Engineer: How does a nanobody get hold of a largely helical surface where greasy leucines lie among charged lysines and aspartates? Covering nonpolar groups helps, but burying an unpaired charge is costly. The target is a VRR-NUC domain-containing protein from Lactobacillales, possibly just one domain of it.

Target sequence: MQIENDIENYLIKKVELLGGLCMKFVSPGRRGVPDRIILIDGKTFFVELKRPGGVLRKDQLKMKEKFEKQGISVYVVETKQKADVLLTVIQQ

Starting nanobody: QVQLQESGGGLVQPGGSLRLSCAASGRIGSNYAMSWFRQAPGKEREFVAVARWSDGATFYADSVQGRFTVSRDDAKNTVYLQMNSLKPEDTAVYYCAIRRIGGGSYAVTYWGQGTQVTVSA

The predicted pose of the binder on its target:
């Protein structure tokens, strides 16, 4: 989607400006894993990208819950404003 | 170590302009990024803009894109935020921050004290 691609590129470019890596995340054989992994300054963040108004699919929600049981957050980013919130968290 | 001092805040009418300054007490190395953040009463701090010191690359929060511009003066160790077409929703305390790029687990953000910007008719 063109709007989702805009949000994704927005996030990637800003993470990279800050010296981080924002890479596609895949886990063969597992559905619903987050779209992106961000590695920056000894920290790891997982991101699920959605178009504005988009919601997590059932498999994505279930996987997010599995990550959270391991103490790892999955950030759902469907707007540039939410990407800016994550950028604030990253810089703290 | 680096200390940061913001200035230039004040009261301005909607549609007006202000220029904020952030002076660093020490030399800013090429491996740093300087950012502007803001926090309105009762809201969480939000990203506004960032400039990478090595090449001057900049990015802006979507809410300020096209209205705000970050610039720098290497000789004065100072970063500026030019704020144009100001709106009441831009009212906040504005913070300057500096962070080392590639600092790993030792990356530390240094924050200024903040400067108040009020946009009111």
């Amino acid at each position: 989607m063109q709007i989702e691609n805009d949000i994704e590129n927005y996030l990637i470019k800003k993470v990279e400006l800050l010296g981080g890596l924002c890479m596609k995340f895949v886990s063969p054989g597992r559905r619903g894993v987050p779209d992106r992994i961000i590695l920056i300054d000894g920290k790891t963040f997982f991101v699920e990208l959605k178009r504005p108004g988009g919601v997590l699919r059932k498999d994505q929600l279930k996987m997010k819950e599995k990550f959270e049981k391991q103490g790892i957050s999955v950030y759902v980013v469907e707007t540039k404003q939410k990407a800016d919130v994550l950028l604030t968290v990253i810089q703290q | 170590q680096v200390q940061l001092q913001e200035s230039g805040g004040g009261l301005v009418q909607p549609g007006g302009s202000l220029r904020l300054s952030c002076a660093a007490s020490g030399r800013i190395g090429s491996n740093y990024a300087m950012s502007w953040f803001r926090q309105a009463p009762g809201k969480e701090r939000e990203f506004v803009a960032v400039a990478r010191w090595s090449d001057g690359a900049t990015f802006y929060a979507d809410s300020v894109q096209g209205r705000f511009t970050v610039s720098r003066d290497d000789a004065k160790n100072t970063v500026y935020l030019q704020m144009n077409s100001l709106k009441p929703e831009d009212t906040a305390v504005y913070y300057c921050a500096i962070r080392r790029i590639g600092g790993g687990s030792y990356a530390v953000t240094y924050w200024g004290q903040g400067t108040q910007v009020t946009v009111s008719a």

Analyst: Every structure and outcome here is a computed prediction that no measurement has verified. Numbering runs sequentially along each chain, with no antibody scheme. Each swap is made on the best design so far, the reference. Initially that is the starting nanobody, which has no reliable placement on the target.

Engineer: Does glycine in place of the binder's Ser35, in CDR1, weaken or strengthen its grip?

Analyst: It weakens the predicted grip. Glycine removes the hydroxyl and frees the backbone, but neither version docks convincingly, so no lost contact can be blamed.

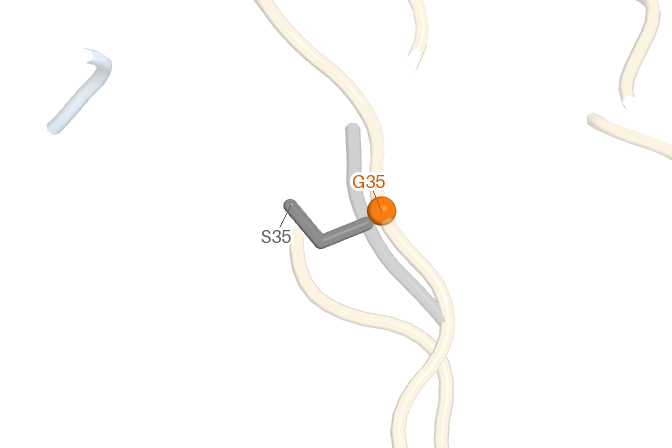
Glycine in place of Ser35, with the old binder laid onto the new pose and no target residue nearby; close-ups show old side chains gray, new ones orange and target residues blue. Throughout, dashed lines are the polar contacts of just the one model drawn; the text follows the consensus of the predictions, so the two can differ.

Engineer: Where does threonine in place of Ser35 land relative to the reference?

Analyst: Below it, in the prediction. Threonine keeps the hydroxyl and adds a methyl group, but the binder's position remains uncertain and offers no explanation.

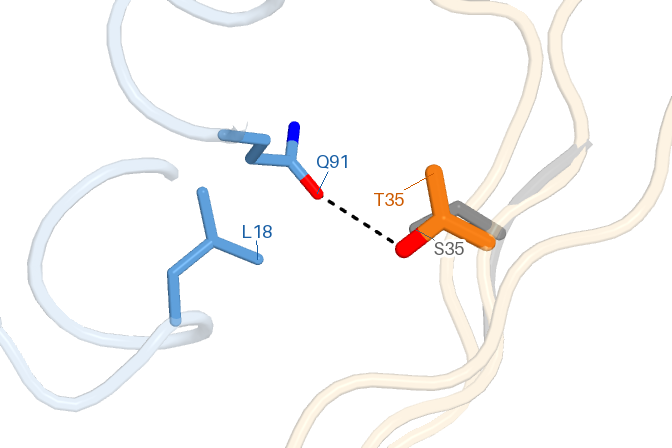
Threonine in place of Ser35, with the target's Leu18 and Gln91.

Engineer: With tyrosine in place of Arg100, in CDR3, does the binder attach better?

Analyst: No, it is predicted to attach less well. A flexible cation becomes a neutral aromatic ring, with no dependable contacts before or after.

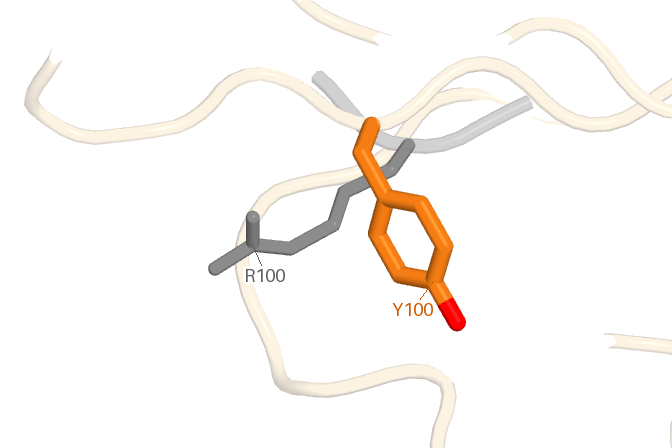
Tyrosine in place of Arg100, with no target residue close enough to draw.

Engineer: What does leucine in place of Gly104, also in CDR3, do to the grip?

Analyst: The computed grip weakens. Leucine adds greasy bulk and may restrict the loop's turns, though that is conjecture while the docking is unresolved.

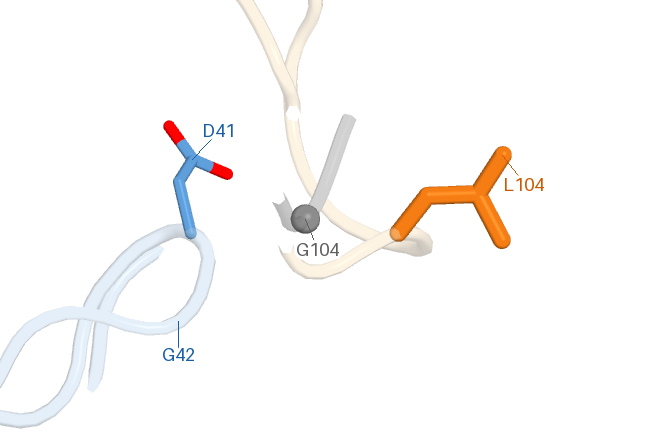
Leucine in place of Gly104, with the target's Asp41 and Gly42.

Engineer: Where does tryptophan in place of Phe59, in CDR2, land?

Analyst: It is predicted to fall below the reference. The larger ring offers more surface to bury, yet the binder still finds no definite seat.

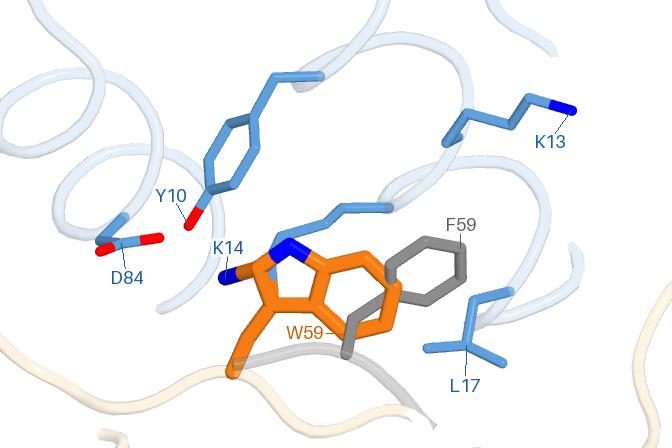
Tryptophan in place of Phe59, with the target's Tyr10, Lys13, Lys14, Leu17 and Asp84.

Engineer: Does leucine in place of Arg100 make the binder attach better?

Analyst: No, less well in the model. Both leucine and tyrosine remove a positive charge, which might matter, but no trustworthy pose identifies a partner for it.

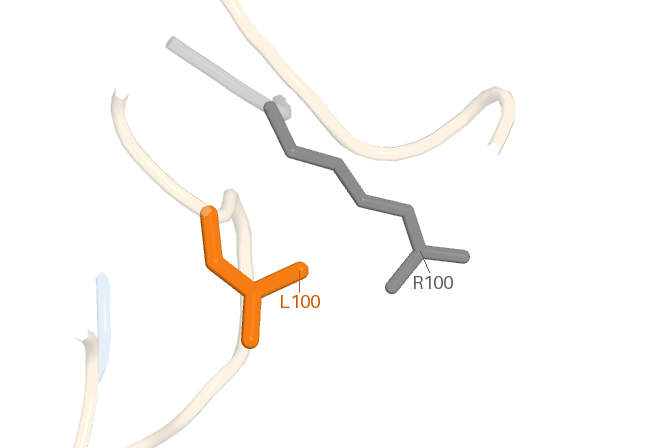
Leucine in place of Arg100, with no target residue within drawing range.

Engineer: Is the grip stronger or weaker with asparagine in place of Ser105, in CDR3?

Analyst: Weaker, as predicted. An amide offers different hydrogen bonds from a hydroxyl, but neither design sits firmly enough to reveal any.

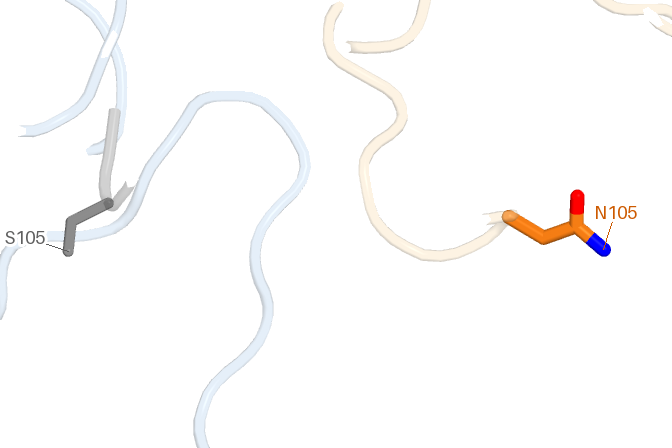
Asparagine in place of Ser105, with the old binder laid onto the new pose and no target residue nearby.

Engineer: How does serine in place of Gly103, in the same loop, compare with the reference?

Analyst: The model puts it below. As at Gly104, losing glycine could limit the loop's shapes, though the placement is too doubtful to tell.

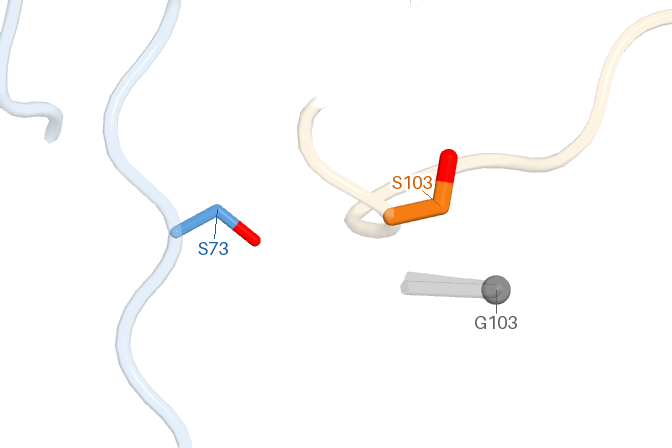
Serine in place of Gly103, with the target's Ser73 and the old binder laid onto the new pose.

Engineer: Does the binder attach better with arginine in place of Ser105?

Analyst: No, it is expected to attach less well. Arginine could pair with a target carboxylate, but no credible docking emerges. The reference is still the starting nanobody.

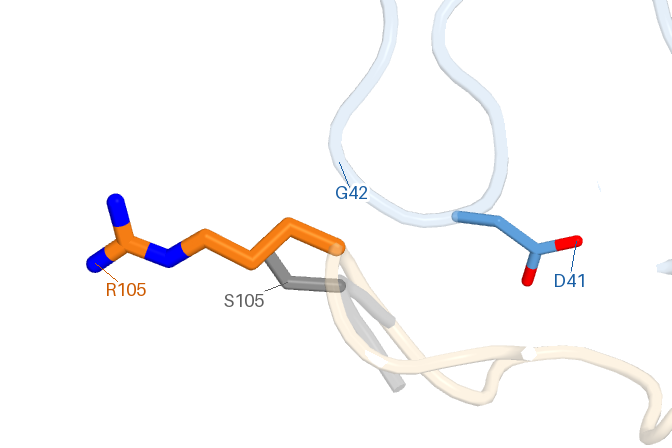
Arginine in place of Ser105, with the target's Asp41 and Gly42.

Engineer: Does asparagine in place of Tyr106, in CDR3, weaken or strengthen the grip?

Analyst: It strengthens the predicted grip, and this design becomes the reference. The binder now takes up a defined position, although Asn106 itself makes no lasting contact with the target. Perhaps removing the bulky ring lets CDR3 settle differently, but the contacts don't establish that.

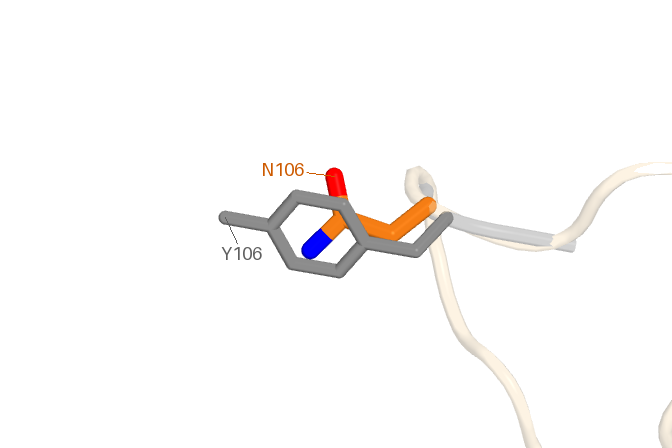
Asparagine in place of Tyr106, with no target residue near enough to show.

Engineer: Where does isoleucine in place of Thr109, in CDR3, land against this reference?

Analyst: Far below it, by prediction. The binder's Thr109 hydrogen-bonds to the backbone of the target's Gln91, and with isoleucine the docking becomes uncertain again. Isoleucine is similarly branched but has no hydroxyl, suggesting that the polar group matters.

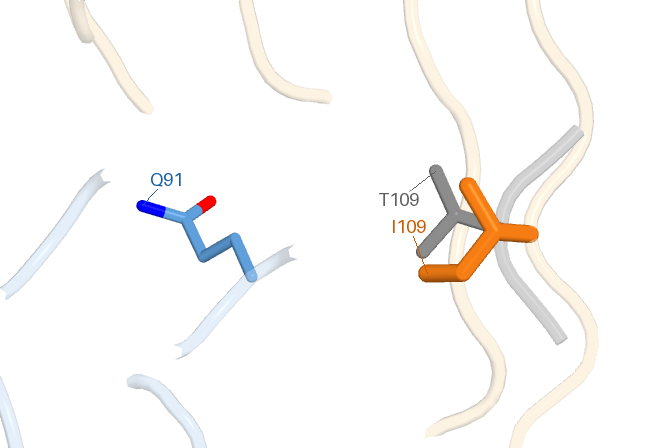
Isoleucine in place of Thr109, laid onto the earlier design's pose, with the target's Gln91.

Engineer: With tryptophan in place of Arg99, also in CDR3, does it attach better?

Analyst: No, far less well in the model. The binder's Arg99 forms a salt bridge with the target's Asp41, while the tryptophan design has no clear placement. A neutral ring cannot replace that charge pair, and its bulk may also fit poorly.

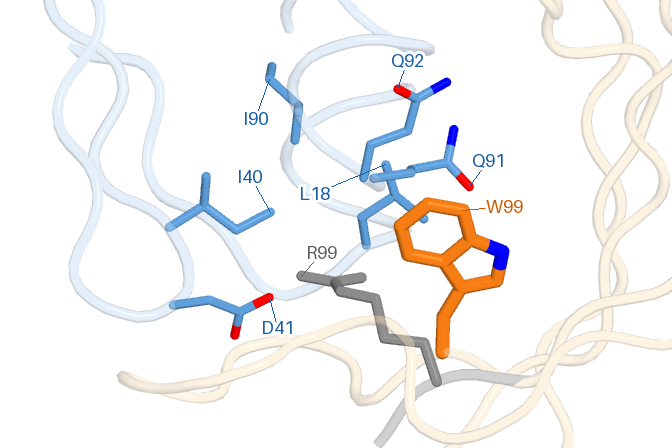
Tryptophan in place of Arg99, laid onto the earlier design's pose, with target residues including Leu18, Asp41 and Gln91.

Engineer: What happens to the grip with aspartate in place of Phe59?

Analyst: It is predicted to strengthen greatly, making this the new reference. Phe59 lay against the target's Lys14, Leu17 and Leu18. Asp59 gives up the leucines, keeps touching Lys14 and forms a salt bridge with it. Pairing that charge seems worth more than the ring's greasy contacts, and the tryptophan tried earlier could form no such bridge.

The framework contacts shift too, and may share the credit. The binder's Glu44 now rests on the target's Val85, and its Arg45 meets the target's Thr88 through both packing and a backbone hydrogen bond. Two hydrogen bonds disappear: binder Ser35 to target Gln91, and the backbone bond between binder Asp62 and target Asp84.

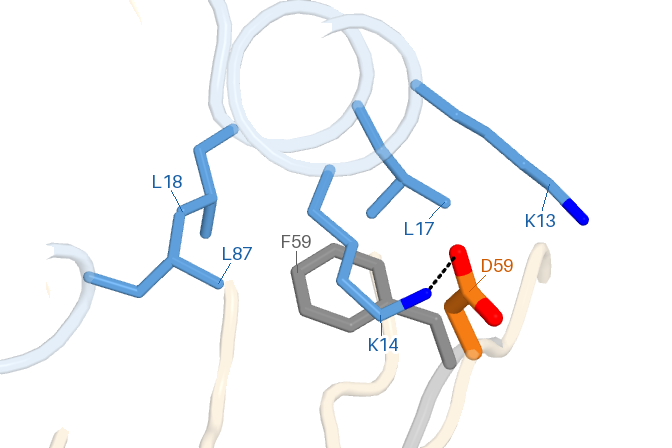
Aspartate in place of Phe59, with the target's Lys13, Lys14, Leu17, Leu18 and Leu87.

Engineer: Where does lysine in place of Ser35 land?

Analyst: Far below the reference, as computed. Ser35 only grazes the target's Leu18 and Gln91, and with lysine the binder loses its defined position. A long, charged chain probably finds too little room there, and neither neighbor offers an opposite charge.

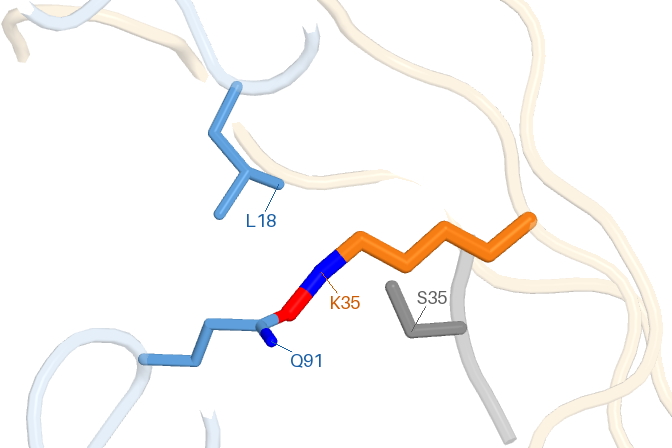
Lysine in place of Ser35, with the target's Leu18 and Gln91.

Engineer: And with threonine in place of Ser35 on the current reference, does the binder attach better?

Analyst: Yes, it is predicted to attach better, and the swap is carried forward. Like serine, Thr35 just brushes the target's Leu18 and Gln91, so the contacts don't explain the gain. The same swap hurt the starting nanobody, which suggests that its value depends on the binder already being seated.

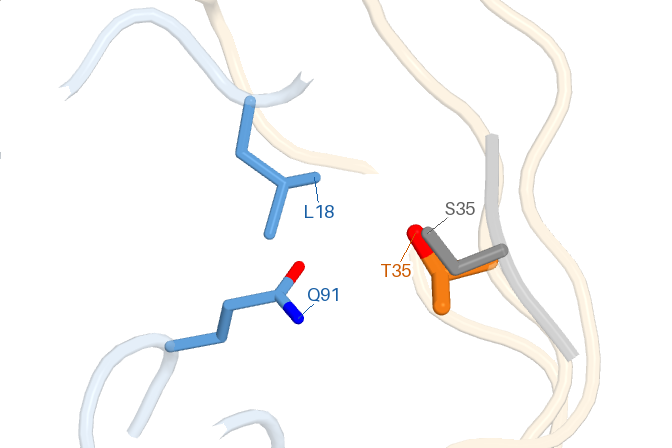
Threonine in place of Ser35, shown with target residues Leu18 and Gln91.

Engineer: Does alanine in place of Arg99 weaken or strengthen the grip?

Analyst: It sharply weakens the modelled grip. In the reference, Arg99 bridges to the target's Asp41, hydrogen-bonds to the backbone of Leu18 and leans on Gln91. With alanine, no reliable pose remains. Since both a small and a large neutral residue lose heavily, arginine's charge and reach are probably what count.

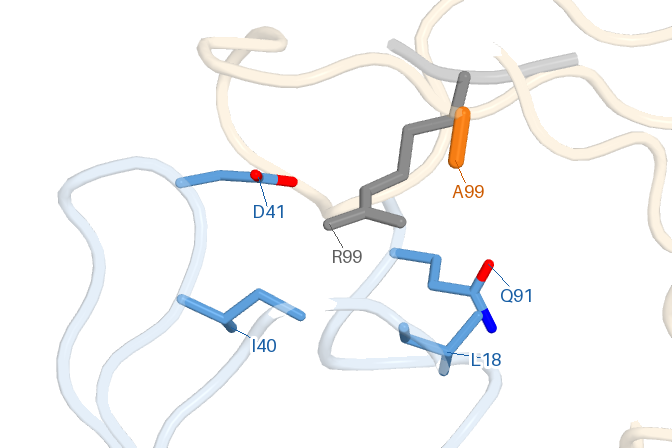
Alanine in place of Arg99, laid onto the earlier design's pose, with the target's Leu18, Ile40, Asp41 and Gln91.

Engineer: Which design comes out best overall?

Analyst: The one with threonine in place of Ser35, aspartate in place of Phe59 and asparagine in place of Tyr106. It is predicted to bind far better than the start, with a well-defined interface.

Final nanobody: QVQLQESGGGLVQPGGSLRLSCAASGRIGSNYAMTWFRQAPGKEREFVAVARWSDGATDYADSVQGRFTVSRDDAKNTVYLQMNSLKPEDTAVYYCAIRRIGGGSNAVTYWGQGTQVTVSA

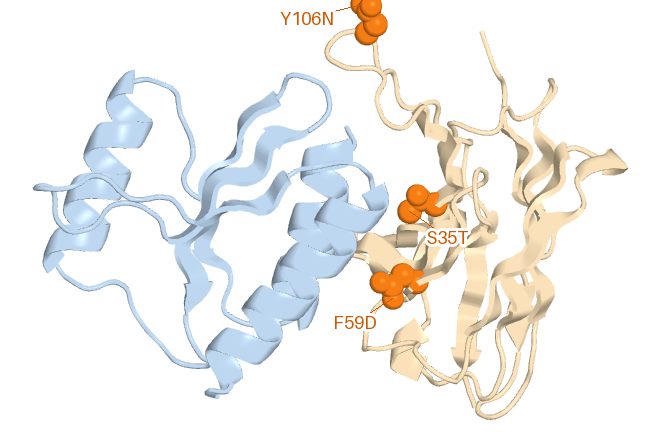
The whole final complex, with the target pale blue, the binder pale orange and the side chains that differ from the start as orange spheres.

Engineer: So what does this target want from a binder?

Analyst: The predictions favor well-placed charges around a nonpolar patch. The binder's Arg99 pairs with the target's Asp41, and its Asp59 with the target's Lys13 and Lys14. Its Thr109 supplies a hydrogen bond to the target's backbone at Gln91. Between the charge pairs, the binder's Val50 and Arg52 cover the target's Leu17, and its Ile101 covers Leu18.

The framework carries much of the remaining interface, although no swap probes it. The binder's Phe37 rests on the target's Thr88 and Gln91, and its Phe47 on Lys14, Asp84 and Leu87. Binder residues 44 to 46 line the same helix as Thr88, while binder Asp62 pairs with target Lys80.

On the binder, then, the predictions favor arginine at 99, a carboxylate at 59, a hydroxyl at 109, compact threonine at 35 once the binder is seated, and asparagine over tyrosine at 106. They argue against neutral replacements at 99, an aromatic ring at 59, isoleucine at 109 and a long cation at 35.